The target is a protein annotated as a toxin, from the bacterium Paraglaciecola sp. MB-3u-78, and the sequence here may be just one domain of it.

Target sequence: MKYKLHQEAIEDLKEIGRYTLKHHGKNQRNIYLQGINKHFESLADMPLMGRPRNEIKEGYYSSEYKKHVIFYLIQENFIEVLGVLHETMLPERHL

Starting antibody Fv: VH: QVQLKESGPGLVAPSQSLSITCTVSGFSLTDYDVHWVRQPPGKGLEWLGVIYDDDDTKYNSALMSRVSISKDNSKSQVFLKMKSLQTDDTAMYYCARLDISRTYYEEYEEYWGQGTSVTVSS VL: QAVVTQESALTTSPGETVTLTCRSSTGAVGILHYANWVQEKPDHLFTGLIGGISNRFPGVPARFSGSLIGDKAALTITGAQTEDEAIYFCALRYNGQYVFGGGTKLTVL

Folding the sequences together gives this model.
Amino acid sequence: MKYKLHQEAIEDLKEIGRYTLKHHGKNQRNIYLQGINKHFESLADMPLMGRPRNEIKEGYYSSEYKKHVIFYLIQENFIEVLGVLHETMLPERHL
Amino acid sequence: QVQLKESGPGLVAPSQSLSITCTVSGFSLTDYDVHWVRQPPGKGLEWLGVIYDDDDTKYNSALMSRVSISKDNSKSQVFLKMKSLQTDDTAMYYCARLDISRTYYEEYEEYWGQGTSVTVSS
Amino acid sequence: QAVVTQESALTTSPGETVTLTCRSSTGAVGILHYANWVQEKPDHLFTGLIGGISNRFPGVPARFSGSLIGDKAALTITGAQTEDEAIYFCALRYNGQYVFGGGTKLTVL
């Protein structure tokens, strides 16, 4: 199964890249972004490994990668990554 | 201390172009994004766009054919340009440092310029 | 283009709790919309209040809180004060763009 990035998720990855480059340097940015991308591939291979988040919106799933939480939808032939938020934004803090 | 200050033409004729300069102090444009927002008289706010610390830009899709944002990091200046002005482009124009990241936690800080008035009148 | 809707005006009294809301034309407001709240006082004085769902900016009084209530973003002022009389704007994020609401004029009598 493949993954597709929603435009919001693309913007999130750009923000993560800018922040990581500024605070941790180019090597750490590349390692972190590559790790996130590998996690997207893992989610595409095993979409149900994430946590259902129907309390937020029906059909939503989430999965953690280090300091971030990935939100996604499971489609017939791919997963759609909706966003990549910092863990401090987890819905449990607001629900 | 963080400050932003807009400087613009005041009065512009219809169909002409607008140029506004935002001069910043107390921070580096290589460290922070700068947004442009306008407020028509007696109305709410309209986000125009952003220039990121890495020079990438994002625009309000309703206006993107007419708006461009650029900057000169060494002069601490951000530039708003709009073309084909009409009377409904009359507004207060603001530059602002809006810290609205959802991907990293840091101390949130928000700074607005005082605004510059632009009137589009024939 | 998305439309963000706020109450046009609300009236409260000192010491009362008041809640301002922010609705999206695209559906329920969620964590991905990253609601922001900004206060405008006379002479175009803008002050950021809340970033993200609930993160108060430095120097913002604790009586201001942000949340999601039902399908809307909300700004709650617990124990309103006379200096809280202002116009309050919310902004929601859509595909890396920001859409402001029309603003709520809060009167404190």

The site combines a helix carrying acidic E8, E11, D12 and E15 and basic R18 and K22 with a greasier stretch around L85 and M89. Binder residues are tagged HC (heavy chain) or LC (light chain) and numbered sequentially along each chain; untagged residues are the target's.

All structures and outcomes come from a prediction model, so real binding may differ. Each mutant is built on and compared with the running best, and its swaps carry forward only if it takes over.

## Mutant 1: two tyrosines

Could HC T103Y with LC R93Y boost affinity?

Result: No, predicted binding falls sharply. HC T103 nestled against D12, E15 and I16, while LC R93 formed salt bridges with E8, D12 and E15. The mutant cannot be placed reliably, so added bulk and lost charge are only suspects.

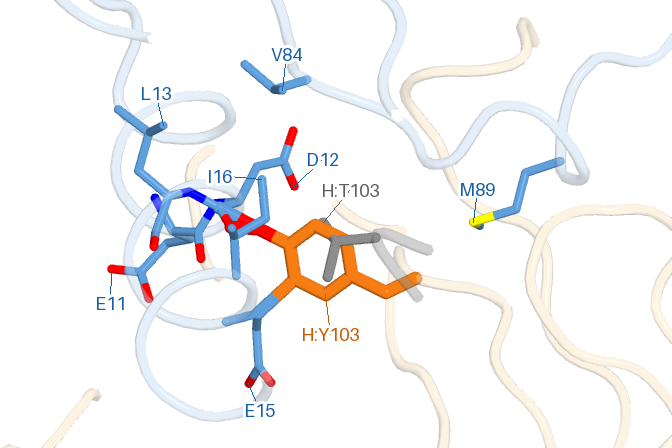
HC T103Y near D12, E15 and I16, with the old side chain gray, the new one orange and target residues blue. Only one of the repeated predictions is pictured each time, with dashes for its possible hydrogen bonds; the text goes by what most predictions agree on, which may be fewer bonds.

## Mutant 2: glutamine and threonine

Would I regret ordering HC D53Q with HC S101T?

Result: No, predicted binding improves, making this the running best. HC 53 only grazes R18 and K22 either way. Threonine's extra methyl may help HC 101 settle against E15, which serine hardly reached, and HC Y108 now meets M89.

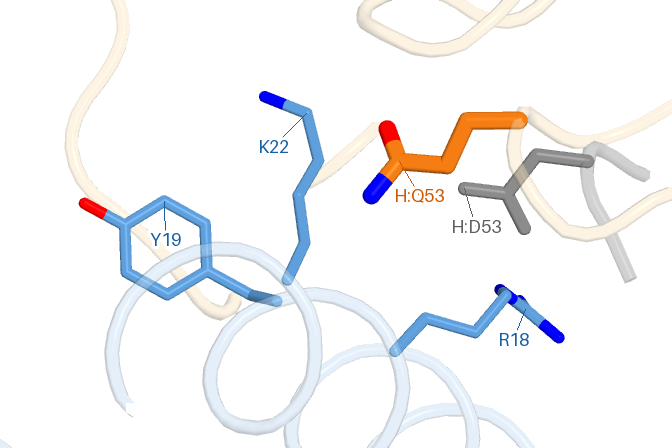
HC D53Q beside R18, Y19 and K22.

## Mutant 3: two acids and a phenylalanine

Would HC D31E, HC T101D and HC Y108F hurt the binder's grip?

Result: Yes, the model expects a weaker hold. HC E31 keeps contact with K22 and adds a backbone hydrogen bond. But HC D101 puts negative charge beside E15, probably repelling it, and HC F108 loses M89.

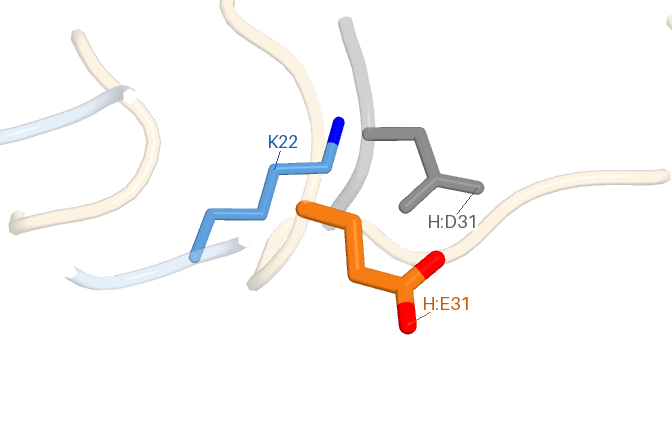
HC D31E next to K22.

## Mutant 4: the third LC loop

Could LC R93I with LC G96N strengthen binding?

Result: No, predicted binding is far worse. LC N96 trades a backbone hydrogen bond with E8 for contact with E8 and E11. Isoleucine at LC 93 cannot replace arginine's salt bridges, likely the larger cost.

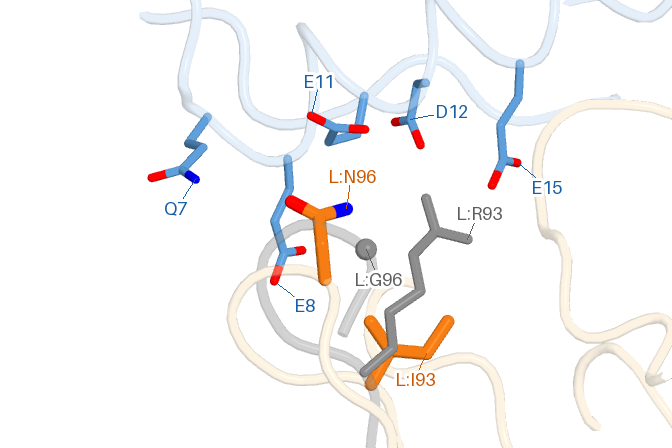
LC R93I and LC G96N facing E8, E11, D12 and E15.

## Mutant 5: changes across three loops

Would I regret ordering HC Y52E, HC T101R and LC N55Y?

Result: Probably; computed binding gets worse. HC Y52 lay against R18; glutamate adds salt bridges to K14 and R18 but sits near acidic E11. HC R101 touches E15 without forming a salt bridge, and LC Y55 loses asparagine's hydrogen bond to H94.

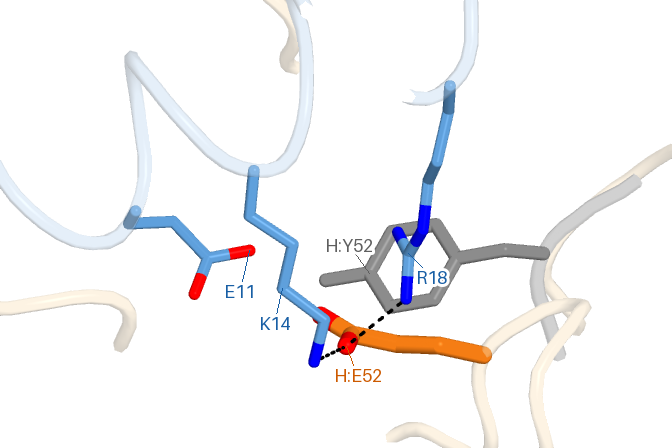
HC Y52E among E11, K14 and R18.

## Mutant 6: glutamine and histidine

Would HC Y52Q with HC T103H loosen the grip?

Result: Yes, binding is predicted to weaken. HC Q52 leaves R18 to hydrogen-bond with E11 and K14. HC H103 reaches V84, L85 and H86 but loses the backbone bond to H68, while HC R102 slips off L85. The larger ring may be displacing its neighbor.

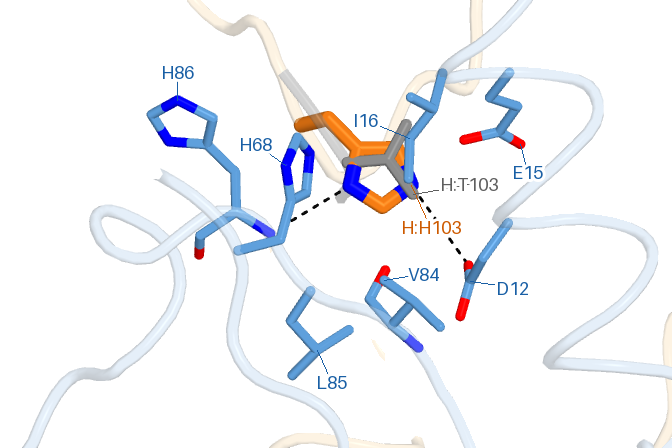
HC T103H with D12, E15, H68, V84, L85 and H86.

## Mutant 7: aspartate, proline and arginine

Could HC Q53D, HC Y105P and HC E106R raise affinity?

Result: Yes, predicted binding improves, and this becomes the running best. The restored HC D53 now forms a salt bridge with K22. HC P105 keeps H86, gives up T88 and may stiffen the loop. HC R106 rests against M89, where glutamate had no lasting contact. Any of the three could be responsible.

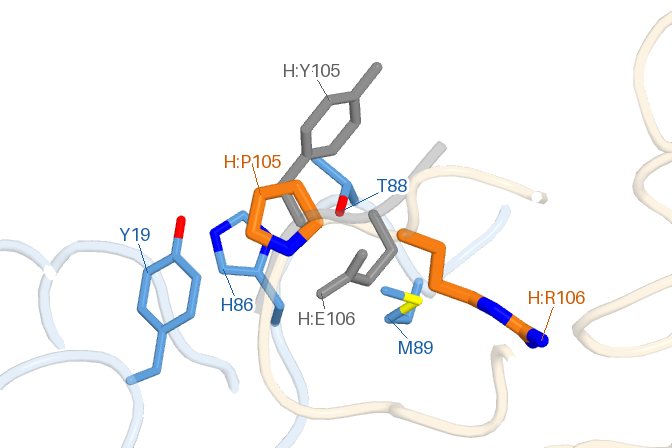
HC Y105P and HC E106R near H86, T88 and M89.

## Mutant 8: two tyrosines and an isoleucine replaced

Would I regret ordering HC Y52F, HC Y104E and LC I31P?

Result: Probably; modelled binding declines. HC 52 still meets R18 and HC 104 still meets Y19, while LC P31 keeps I56 and P91 but loses L90. These small shifts leave the decline largely unexplained.

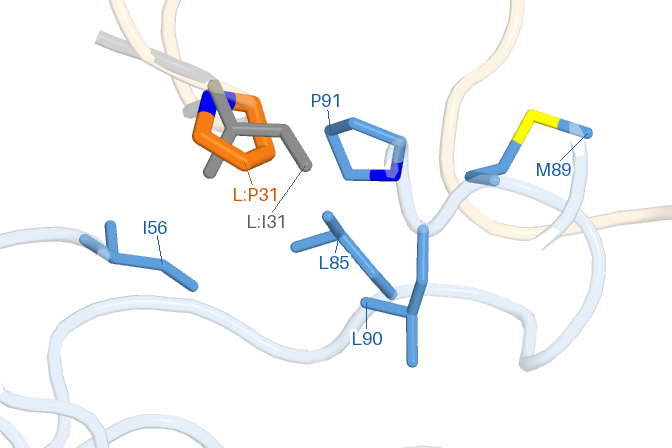
LC I31P beside I56, L90 and P91.

## Mutant 9: a charge reversal

Would HC R102D with LC N95L hurt the grip?

Result: Yes, the predicted loss is large. LC L95 preserves asparagine's contacts with Q7 and E8, which points to HC 102. Arginine there paired with E8 and D12, leaned on L85 and bonded backbone to backbone with H86. Aspartate loses all that and faces like charges at D12 and E15.

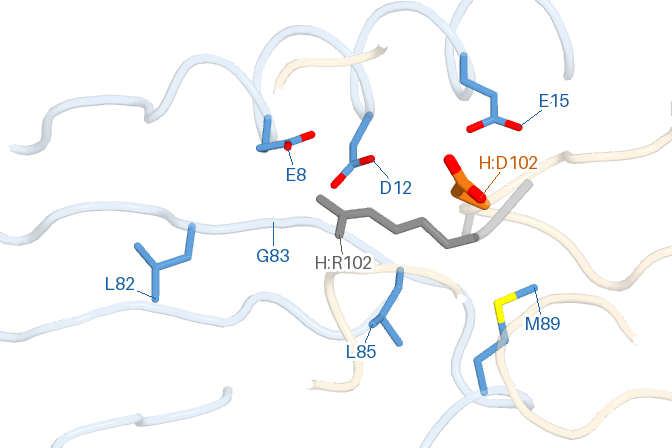
HC R102D near E8, D12, E15 and L85.

## Mutant 10: both third loops

Could HC T103D, HC Y104H and LC G96R boost binding?

Result: No, predicted binding drops steeply. HC D103 replaces a hydrogen bond to E15 with likely repulsion. HC H104 stays on Y19. LC R96 reaches Q7, E8 and E11 without any salt bridge, and LC N95 loses Q7.

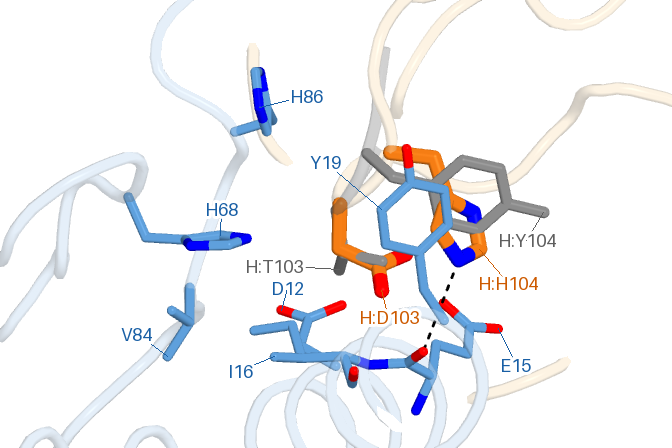
HC T103D and HC Y104H beside E15, I16 and Y19.

## Mutant 11: three LC swaps

Would I regret ordering LC Y34R, LC N95D and LC G96I?

Result: Probably; computed binding is much worse. LC R34 keeps M89 and adds a hydrogen bond to its backbone. LC D95 loses Q7 and brings an acid toward an acidic patch. LC I96 presses against E11, perhaps crowding a spot that glycine left open.

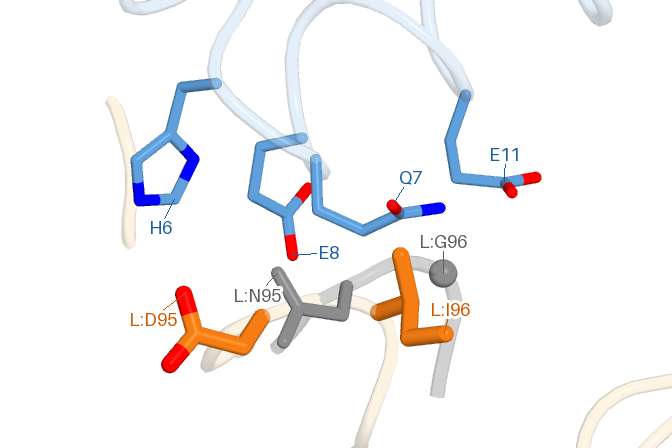
LC N95D and LC G96I facing Q7, E8 and E11.

## Mutant 12: the first loops

Would HC D31N with LC L32M weaken the hold?

Result: No, predicted binding stays about level, so the running best stands. HC 31 bonds to K22 through its backbone, which asparagine preserves. LC M32, greasy like leucine, keeps L82 and L85 and adds F71.

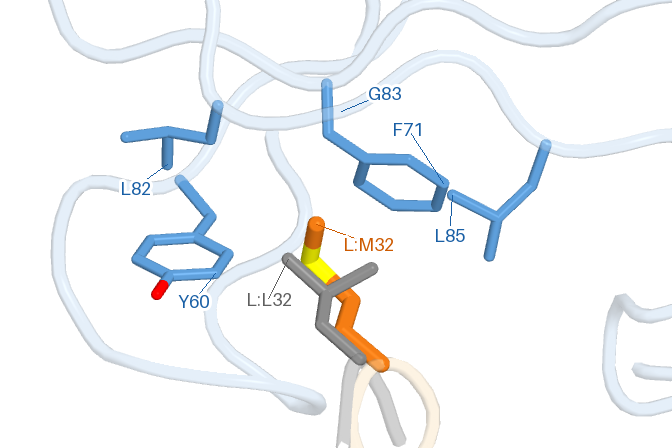
LC L32M against F71, L82 and L85.

## Mutant 13: tyrosine and arginine trade places

Could HC Y104R with HC R106Y improve affinity?

Result: No, binding is expected to worsen. HC 104 still touches Y19, HC 106 still touches M89, and HC D31 gains a salt bridge to K22. The contacts offer no clear explanation.

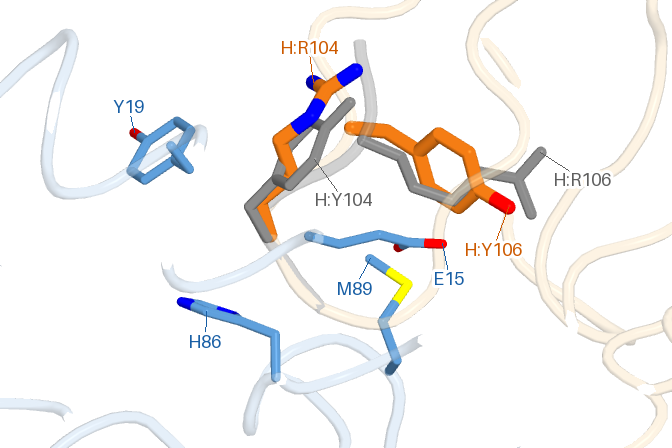
HC Y104R and HC R106Y near Y19 and M89.

## Mutant 14: a more polar LC

Would I regret ordering LC I31Q, LC Y34E and LC Q97E?

Result: No, predicted binding improves, giving a new running best. LC Q31 keeps I56 but releases L90 and P91, LC E34 only brushes M89 where tyrosine lay against it, and LC 97 stays clear of the target. With contacts shrinking, the source of the gain is unclear.

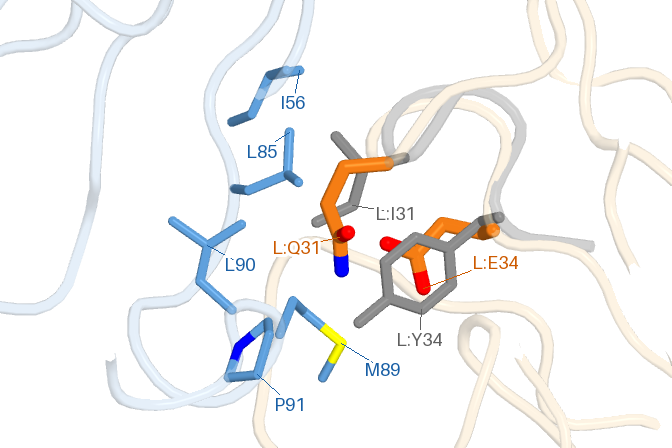
LC I31Q and LC Y34E around I56, M89, L90 and P91.

## Mutant 15: leucine and isoleucine

Would HC T101L with LC L32I hurt the grip?

Result: Yes, modelled binding weakens. HC T101 hydrogen-bonds to E15 in the running best; leucine, lacking a hydroxyl, merely touches it. LC I32 keeps L85 but exchanges F71 for Y60. Either change could matter.

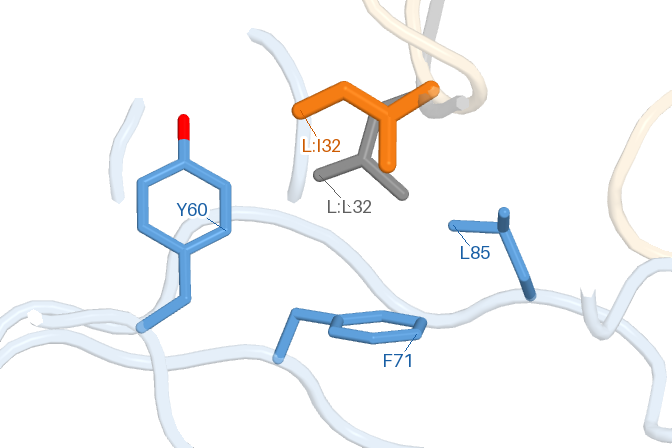
LC L32I with Y60, F71 and L85.

## What this target wants

Mutant 14 is the overall best, with a confidently modelled interface and far better predicted binding than the start. It carries HC S101T, Y105P and E106R, plus LC I31Q, Y34E and Q97E.

Final design: VH: QVQLKESGPGLVAPSQSLSITCTVSGFSLTDYDVHWVRQPPGKGLEWLGVIYDDDDTKYNSALMSRVSISKDNSKSQVFLKMKSLQTDDTAMYYCARLDITRTYPREYEEYWGQGTSVTVSS VL: QAVVTQESALTTSPGETVTLTCRSSTGAVGQLHEANWVQEKPDHLFTGLIGGISNRFPGVPARFSGSLIGDKAALTITGAQTEDEAIYFCALRYNGEYVFGGGTKLTVL

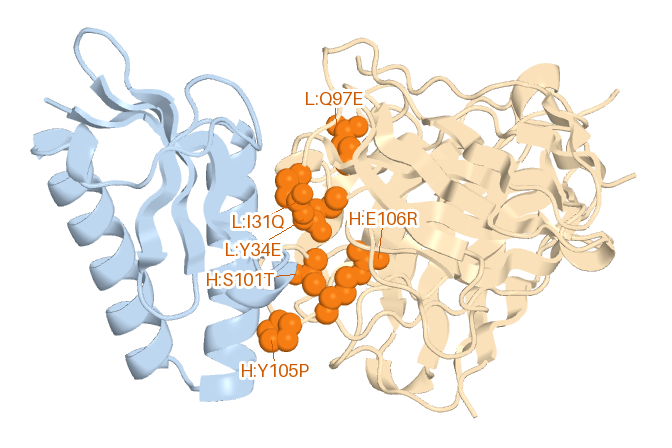
The final complex, with the target pale blue, the binder pale orange and side chains that differ from the start as orange spheres.

Swaps always came in groups, so lessons about single positions are inferences. The predictions favor arginines at HC 102 and LC 93 against the acidic helix, with small, hydroxyl-bearing threonines at HC 101 and HC 103 bonding to E15. Around that core, they favor tyrosines at HC 52 and HC 104 against R18 and Y19, HC D53 opposite K22, and HC P105 and HC R106 against H86 and M89. Leucine or methionine at LC 32 suits the greasy patch at L85, while LC 31 and LC 34 can be polar.

The predictions disfavor acids at HC 101 to 103, rings at HC 103, and anything larger than glycine at LC 96. Charge appears useful where it finds a partner, and extra contacts alone are no promise of a better design.